# Fitting a nanobody to a DUF2384 domain-containing protein

A surface that mixes greasy side chains with positive charges poses a double problem. A binder has to cover the hydrocarbon closely while leaving each charge either a partner or access to water. The target here, a DUF2384 domain-containing protein from Pseudomonadota, offers such a site: a largely helical surface where aromatic and aliphatic residues lie among lysines and an arginine.

Target sequence: MAGQLQDVSIPHDVQERTALVTFIKIAEAWGLTTDQQIVLLGAPARSTFFKWKKEGGAIPSDTLERISHVFSIYKCLNILFPDPQRADQWIKRENKYWHGRSALDHMMKGRMADLIDVRRYLDAQRGG

Starting nanobody: QVQLVESGGGLVQAGDSLRLSCAASGLTSSTELLGWFRQAPGREREFVASIDVRNNKTYGTDSVKGRFAISRDNAKNTMYLQMNSLKPEDTAVYYCAAKEINPPPLLLEYWGQGTQVTVSS

Structure prediction before any mutation:
Amino acid sequence: MAGQLQDVSIPHDVQERTALVTFIKIAEAWGLTTDQQIVLLGAPARSTFFKWKKEGGAIPSDTLERISHVFSIYKCLNILFPDPQRADQWIKRENKYWHGRSALDHMMKGRMADLIDVRRYLDAQRGG
Amino acid sequence: QVQLVESGGGLVQAGDSLRLSCAASGLTSSTELLGWFRQAPGREREFVASIDVRNNKTYGTDSVKGRFAISRDNAKNTMYLQMNSLKPEDTAVYYCAAKEINPPPLLLEYWGQGTQVTVSS
């Protein structure tokens, strides 16, 4: 996962731990609640989520893909916004593209497509 | 280890041009952004311009748009800030910066020591 969460040839258990640590650090930067984190990860049971954090464990491929989208969003934000505080605050700001709702509100719908929508929105801002 | 060294600062008069250079070493595949910031006495460090190392798209703060241009010479691992139509309010210490985004440690910022630009009226 050296800069990307996809197409990485590293041991599966290292990949899972790196992905989860990455997600937790982003969640802390964005000020996300535990419930919001669980939604982003595909709504695992709370006990499963805490087990992953404490011991690691088998993380579903769907959850790993969700984490890769979250990381891509974080990366785009830190390229688009020179001020790290503004980059971290953006996810909660109201946005006309989502009719006054935040990107975070959009992602709380919980589908993979909702994460991809936010990623694509930011990619467009970055690519022009 | 990422190391950044600025050069090209100095004393100039309003309306003059000046080109700052940033010699960069130790850049990795995790380096996503190179940029220039400035800090005037008694003020917070502020963003000036940046360049996305992947696609070379540039960004600049509104107060310098049309006057300053950021560019890179990949062969020399050097970034430039061309400053035209300089004004006294451009007087500041100019810092070269690099931003790495890589899980983990997630976000690392590297800074040069700065070069003084002084614009007299």
């Amino acid at each position: 996962m050296a800069g990307q969460l996809q197409d990485v040839s590293i041991p599966h258990d290292v990949q899972e731990r790196t992905a989860l640590v990455t997600f937790i650090k982003i969640a802390e930067a964005w000020g996300l609640t535990t419930d919001q984190q669980i939604v982003l990860l595909g709504a695992p049971a709370r006990s499963t989520f805490f087990k992953w954090k404490k011991e690691g464990g088998a993380i579903p491929s769907d959850t790993l893909e969700r984490i890769s989208h979250v990381f891509s969003i974080y990366k785009c934000l830190n390229i688009l916004f020179p001020d790290p505080q503004r980059a971290d605050q953006w996810i909660k700001r109201e946005n006309k593209y989502w009719h006054g709702r935040s990107a975070l509100d959009h992602m709380m719908k919980g589908r993979m497509a909702d994460l991809i929508d936010v990623r694509r929105y930011l990619d467009a801002q970055r690519g022009g | 280890q990422v190391q950044l060294v600025e050069s090209g600062g100095g004393l100039v008069q309003a309306g003059d041009s000046l080109r700052l250079s940033c010699a960069a070493s130790g850049l990795t595949s995790s380096t996503e952004l190179l940029g220039w910031f400035r800090q005037a006495p008694g003020r917070e460090r502020e963003f000036v311009a940046s360049i996305d190392v992947r696609n070379n798209k540039t960004y600049g703060t509104d107060s310098v748009k049309g006057r300053f241009a950021i560019s890179r010479d990949n062969a020399k691992n050097t970034m430039y800030l061309q400053m035209n139509s300089l004004k006294p309010e451009d007087t500041a210490v100019y810092y070269c910066a690099a931003k790495e985004i890589n899980p983990p440690p997630l976000l690392l910022e590297y800074w040069g020591q700065g070069t003084q630009v002084t614009v007299s009226s």

All structures and outcomes below are computed, so any change in binding is a prediction that has not been measured. Residues are numbered sequentially along each chain, without an antibody numbering scheme.

In the starting model, the nanobody's third binding loop, CDR3, lays I101, P103 and L106 around target F71. E32 in CDR1 forms salt bridges with target K75 and R126, and D52 in CDR2 also pairs with that arginine. Each trial makes replacements in the best nanobody so far, called the reference, and is compared with it.

1. With E32Y in CDR1, D52Y and Y59M in CDR2, and E109F in CDR3, the design ranks far worse. The new tyrosines remove the acids that pair with target K75 and R126, while methionine replaces a ring resting on target L80. Binder E109 only grazes target P84. Lost charge pairing is a plausible cause, but the variant has no reliable pose to inspect, and the starting design remains the reference.

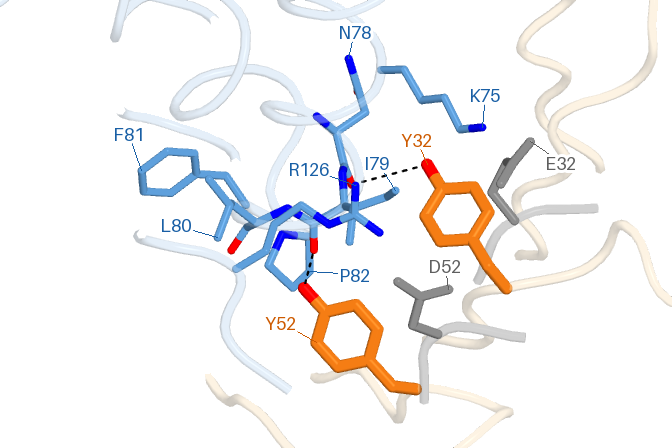
E32Y and D52Y near target K75, I79 and R126, with old side chains in gray, new ones in orange and target residues in blue. The close-ups each come from a single predicted structure, whose polar contacts are dashed; some don't hold up in repeat predictions, and the text doesn't count them.

2. E32Q in CDR1 and P104L in CDR3 have a strongly negative predicted effect. Glutamine keeps the shape of glutamate but cannot form its salt bridges to target K75 and R126. Leucine frees a backbone that proline constrains beside target V21. The model cannot place this variant with confidence, so neither replacement can be singled out.

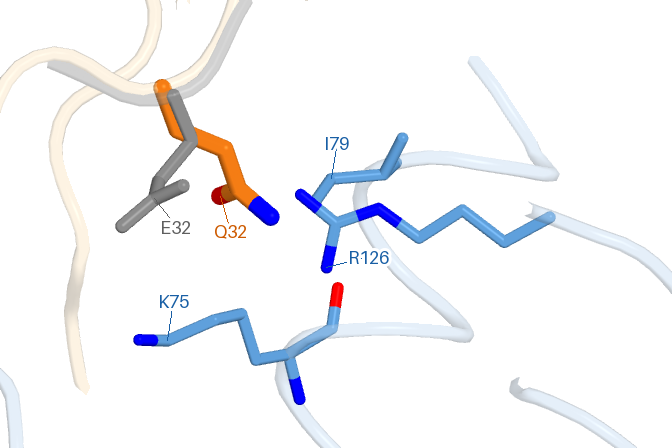
E32Q beside target K75, I79 and R126, with the variant laid onto the reference pose.

3. Combining E32Q and P104L with R54S in CDR2 and L108Q in CDR3 gives a design that comes out ahead in the prediction. Binder Q32 hydrogen-bonds to target K75 and still lies against I79, while binder L104 meets target T18 and K25. Serine removes the positive charge that binder R54 holds close to target R126. The contrast with trial 2 comes from R54S, L108Q or both. Since position 108 has no lasting target contact before or after, relief of charge repulsion is the likelier explanation. All four replacements enter the reference.

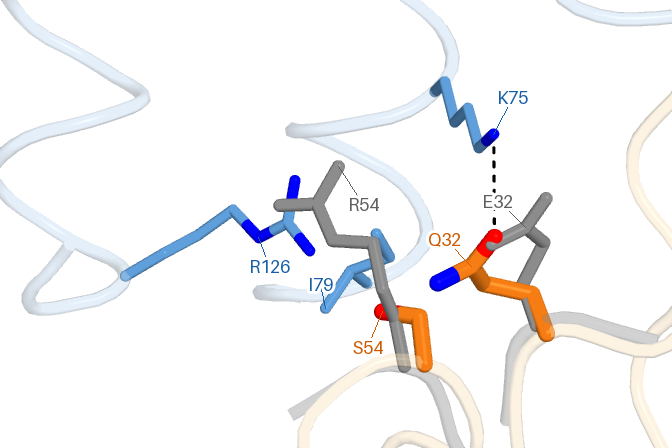
E32Q and R54S with target K75, I79 and R126.

4. Q32N in CDR1 together with N102W in CDR3 is predicted to be highly deleterious. Asparagine is a carbon shorter than glutamine and may fall short of the hydrogen bond to target K75. Tryptophan adds a large ring where binder N102 just brushes target F71, perhaps more than the space allows. Without a trustworthy pose, both ideas remain guesses.

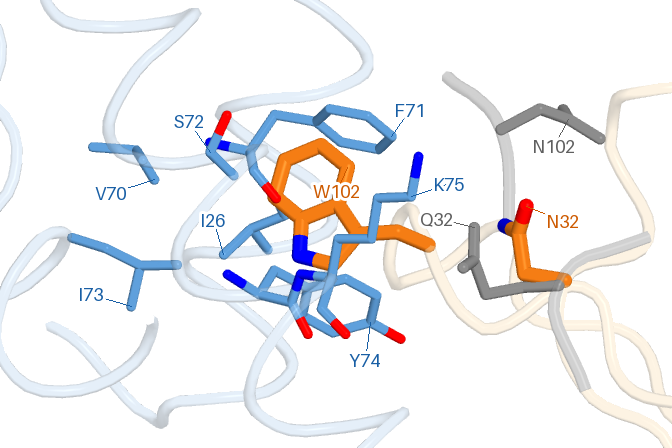
Q32N and N102W near target F71, Y74 and K75, with the variant superimposed on the reference pose.

5. S54R and L104P restore two starting residues, and the design ranks worse. Binder P104 still finds contacts, with target T18, V21 and T22, but binder R54 again presses its charge against target R126. Binder Q32 also shifts its hydrogen bond from target K75 to R126. The result fits the repulsion proposed in trial 3, although the proline may share the cost. The reference keeps S54 and L104.

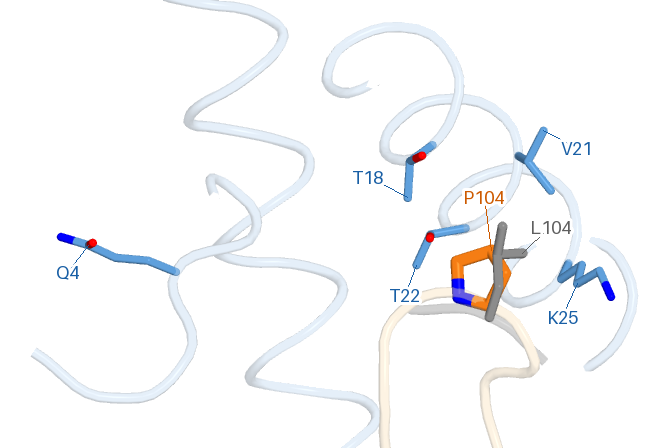
L104P among target T18, V21, T22 and K25.

6. D52W in CDR2 and L106S in CDR3 leave the design far behind in the prediction. In the reference, D52 forms a salt bridge with target R126, and L106 nestles among target K25, I26, F71 and Y74. Tryptophan cannot supply the charge, and serine is probably too small and polar for that greasy patch. No dependable pose emerges.

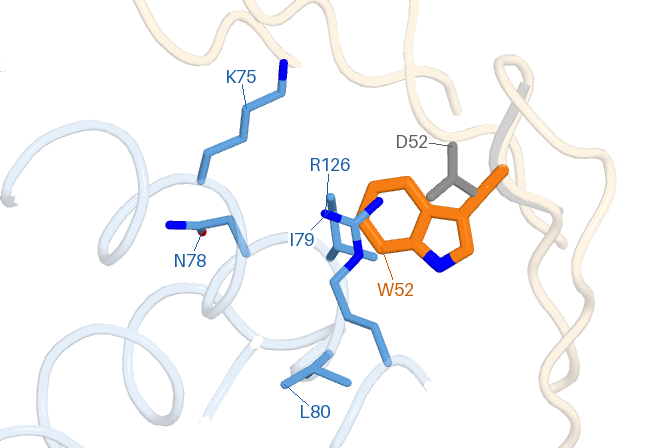
D52W near target I79, L80 and R126, with the variant laid onto the reference pose.

7. For D52E in CDR2 with I101W in CDR3, the predicted effect is large and negative. Glutamate preserves the charge facing target R126 but carries it farther from the backbone. Binder I101 fits against target F71, Y74, K75 and N78, where a bulky indole may not be accommodated. Either could upset the fit, and the pose is too uncertain to say which.

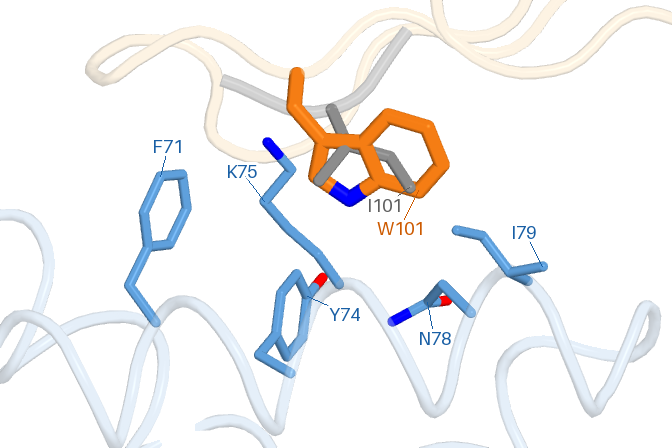
I101W with target F71, Y74, K75 and N78.

8. Q32G, D52S, P103F and L104I, spread over all three loops, rank far worse. Glycine and serine give up the side chains that bond to target K75 and R126. Phenylalanine replaces a compact proline lying on target T22 and F71, and isoleucine moves a branch point beside target T18 and K25. With so much altered and no convincing pose, the cause stays open.

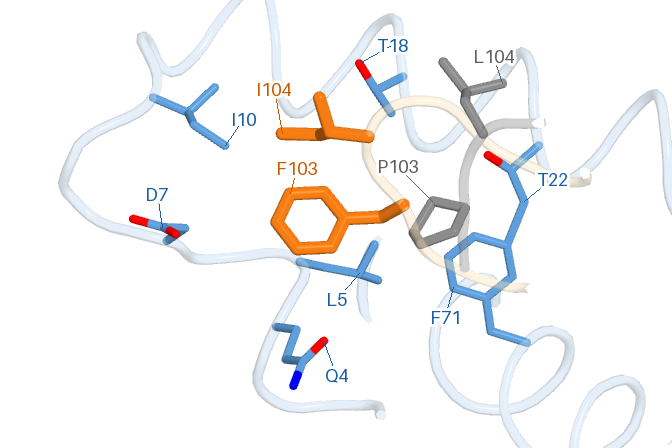
P103F and L104I near target L5, T18, T22 and F71.

9. The CDR3 pair N102T and P105I is predicted to be beneficial. Neither new side chain does much directly: T102 skims target F71 as the asparagine does, and I105 just reaches target K25 from a position with no steady contact before. Nearby, however, the backbone of binder L104 gains hydrogen bonds to target T22 and K25, while binder P103 loses its backbone bond to T22. Removing a proline may let the loop settle more favorably, though the two replacements are not tested apart. Both are carried forward.

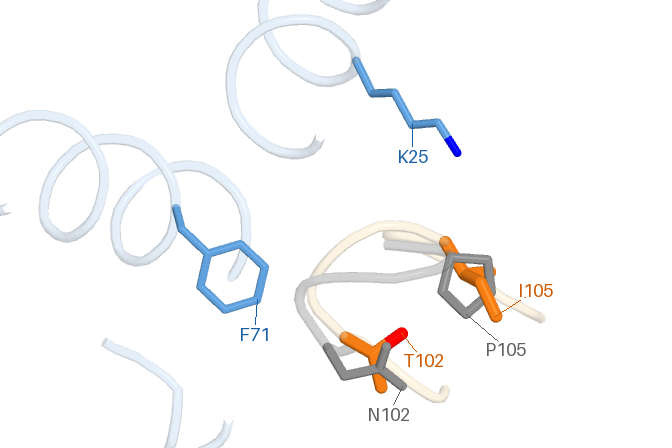
N102T and P105I with target K25 and F71.

10. Y59K in CDR2 and L104K in CDR3 come out behind in the prediction. Binder Y59 rests on target I79 and hydrogen-bonds to the backbone of R126, whereas lysine bonds to the backbone of target L80. Binder K104 keeps the backbone bond to target K25 but loses the one to T22, along with leucine's contact with T18 and V21. A charged tip probably suits that patch poorly, especially beside another lysine.

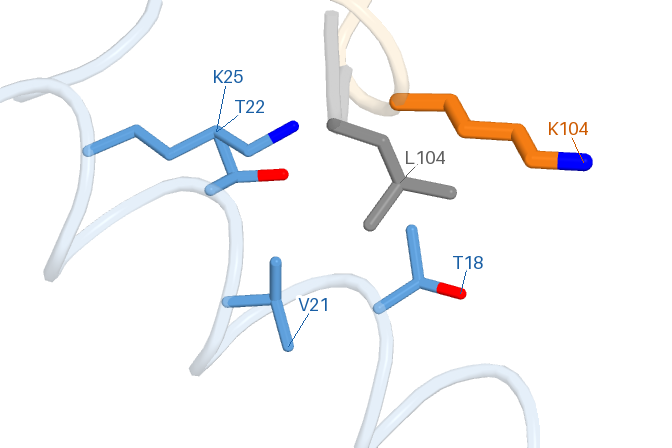
L104K beside target T18, V21, T22 and K25.

11. Y59R in CDR2, joined by P103L, L104R and L107D in CDR3, ranks far worse. The modelled nanobody adopts a different pose, with R59 forming a salt bridge to target D13 and L103 lying on target K25, A29 and Y74. Binder R104 loses leucine's hold around target T18 and V21, and D107 loses the contact with target P84. Putting charges in place of two contacting leucines may undermine the original arrangement, and the new salt bridge does not rescue the design.

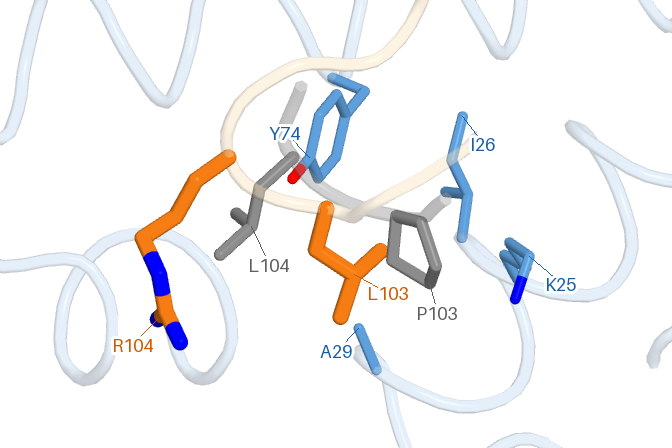
P103L and L104R near target K25, A29 and Y74, with the old binder laid onto the new pose.

12. The prediction for L33W in CDR1 with P103N, I105W and L106M in CDR3 is strongly negative. These replacements disturb binder L33 on target I79, and binder P103 and L106 around target F71, while adding a large ring near target K25. Crowding or a distorted loop could be responsible, but the model settles on no credible pose.

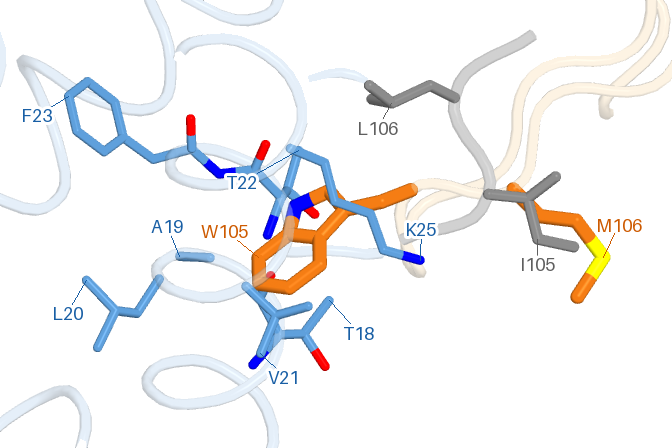
I105W and L106M near target V21, T22 and K25, with the variant superimposed on the reference pose.

13. With L33V in CDR1 and Y59R in CDR2, the design ranks better. The smaller valine keeps leucine's contact with target I79. Arginine gives up tyrosine's contacts with target I79 and R126 and only grazes L80, and binder Q32 loses its hydrogen bond to target K75. These contacts do not explain the gain. Both replacements join the reference, which suggests that Y59R alone does not account for trial 11.

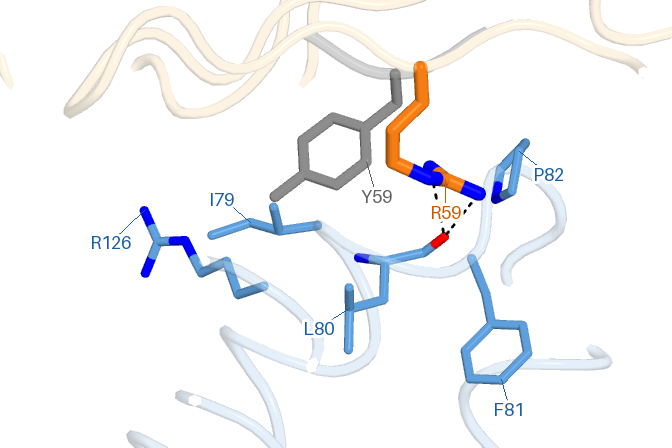
Y59R with target I79, L80 and R126.

14. I101L and P103T, both in CDR3, are predicted to be deleterious. Leucine retains contact with target Y74, K75 and N78 but loses F71, so the branching of isoleucine may matter. Threonine keeps proline's contact with target F71 and also reaches Q4, L5, T18 and T22, yet it lacks the ring that restrains the backbone. A wider spread of contacts need not mean a better design.

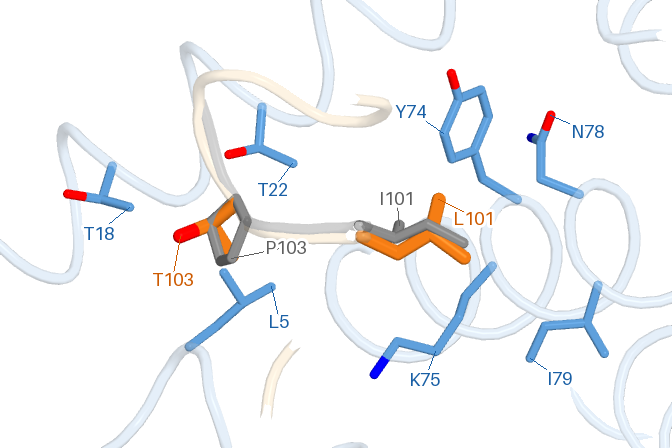
I101L and P103T near target T18, T22, Y74, K75 and N78.

15. S29R in CDR1 plus L107Y in CDR3 ranks worse. Position 29 makes no lasting target contact in either form, and tyrosine sits on target P84 as leucine does. Elsewhere, binder K99 gains packing against target N78 but loses a hydrogen bond to the backbone of P82. That indirect loss may contribute, since the replaced residues' own contacts offer no explanation.

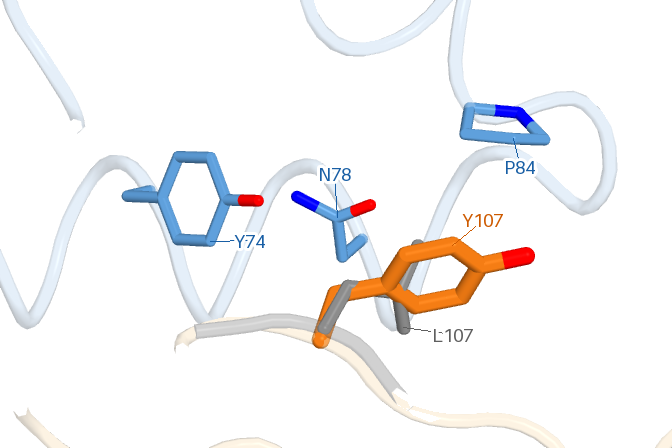
L107Y with target Y74, N78 and P84.

16. Q32E in CDR1, R59Y in CDR2, and Q108K and E109I in CDR3 are together predicted to be about neutral. Binder E32 regains a salt bridge to target K75, and Y59 leans on target L80. Position 108 still has no steady contact, and 109 stays at the fringe near target P84. The salt bridge may only repay the cost of taking its charges out of water, or the replacements may offset one another. The reference is unchanged.

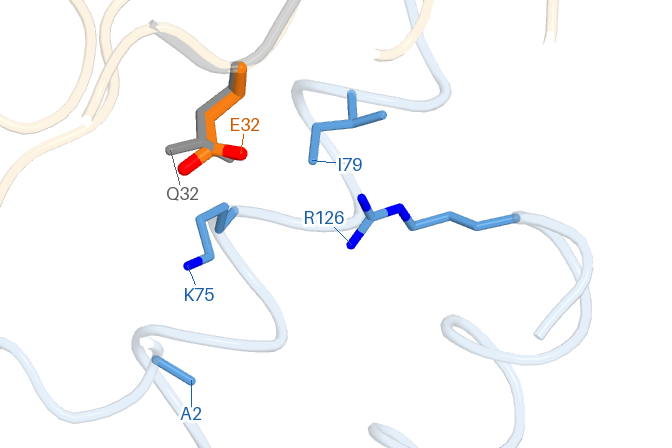
Q32E beside target K75, I79 and R126.

17. S29G in CDR1 and I101Q in CDR3 come out far behind in the prediction. Binder S29 has no steady contact to lose, although glycine could loosen its loop. Glutamine puts a polar amide where isoleucine meets target F71, Y74, K75 and N78. That makes I101Q the likelier cause, but there is no reliable pose to check.

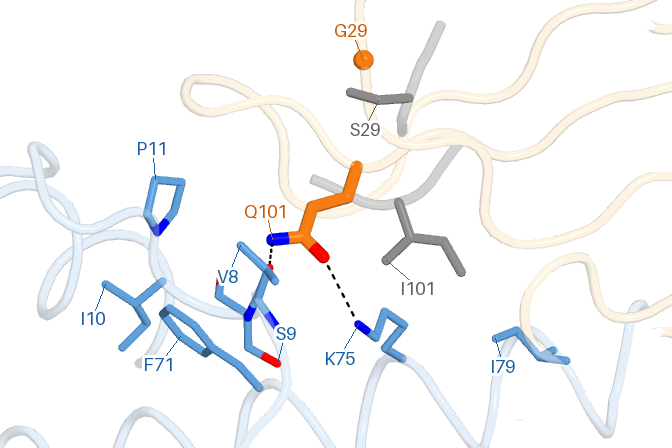
I101Q and S29G with target I10, F71, K75 and I79.

The best design overall is the one from trial 13, which ranks far better than the start and has a confidently predicted interface. It carries E32Q, L33V, R54S, Y59R, N102T, P104L, P105I and L108Q.

Final nanobody: QVQLVESGGGLVQAGDSLRLSCAASGLTSSTQVLGWFRQAPGREREFVASIDVSNNKTRGTDSVKGRFAISRDNAKNTMYLQMNSLKPEDTAVYYCAAKEITPLILLQEYWGQGTQVTVSS

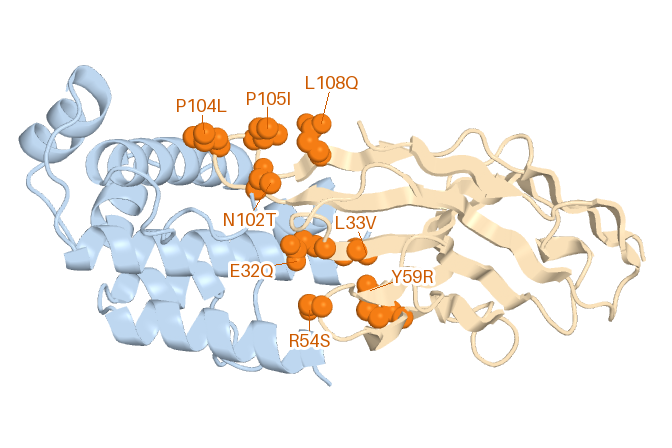
The whole final complex, with the target in pale blue, the binder in pale orange and the side chains that differ from the start as orange spheres.

The predictions favor a CDR3 with medium-sized, nonpolar contact residues: I101 and L106 against target F71 and Y74, P103 on F71, L104 on target T18 and V21, and L107 on target P84. Hydrogen bonds surround this core, from the backbone of binder L104 to target T22 and K25, and from binder K99 to the target backbone at N78, F81 and P82. Binder Q32 and V33 cover target I79, while framework residues F37 and F47 cover target P82.

Near target R126, the favored arrangement is aspartate at binder position 52 and a small, neutral serine at 54. Every variant that replaces D52 ranks far worse, though always alongside other replacements. Positions 32 and 59 seem more tolerant, accepting glutamine or glutamate and arginine or tyrosine in suitable combinations.

With the same caution about grouped replacements, the predictions argue against a positive charge at binder position 54 or 104, against replacing I101, P103 or L106, and against adding tryptophan at the loop positions tried. They favor keeping the nonpolar core intact, pairing the target's arginine with an acid, and refining the residues around those anchors.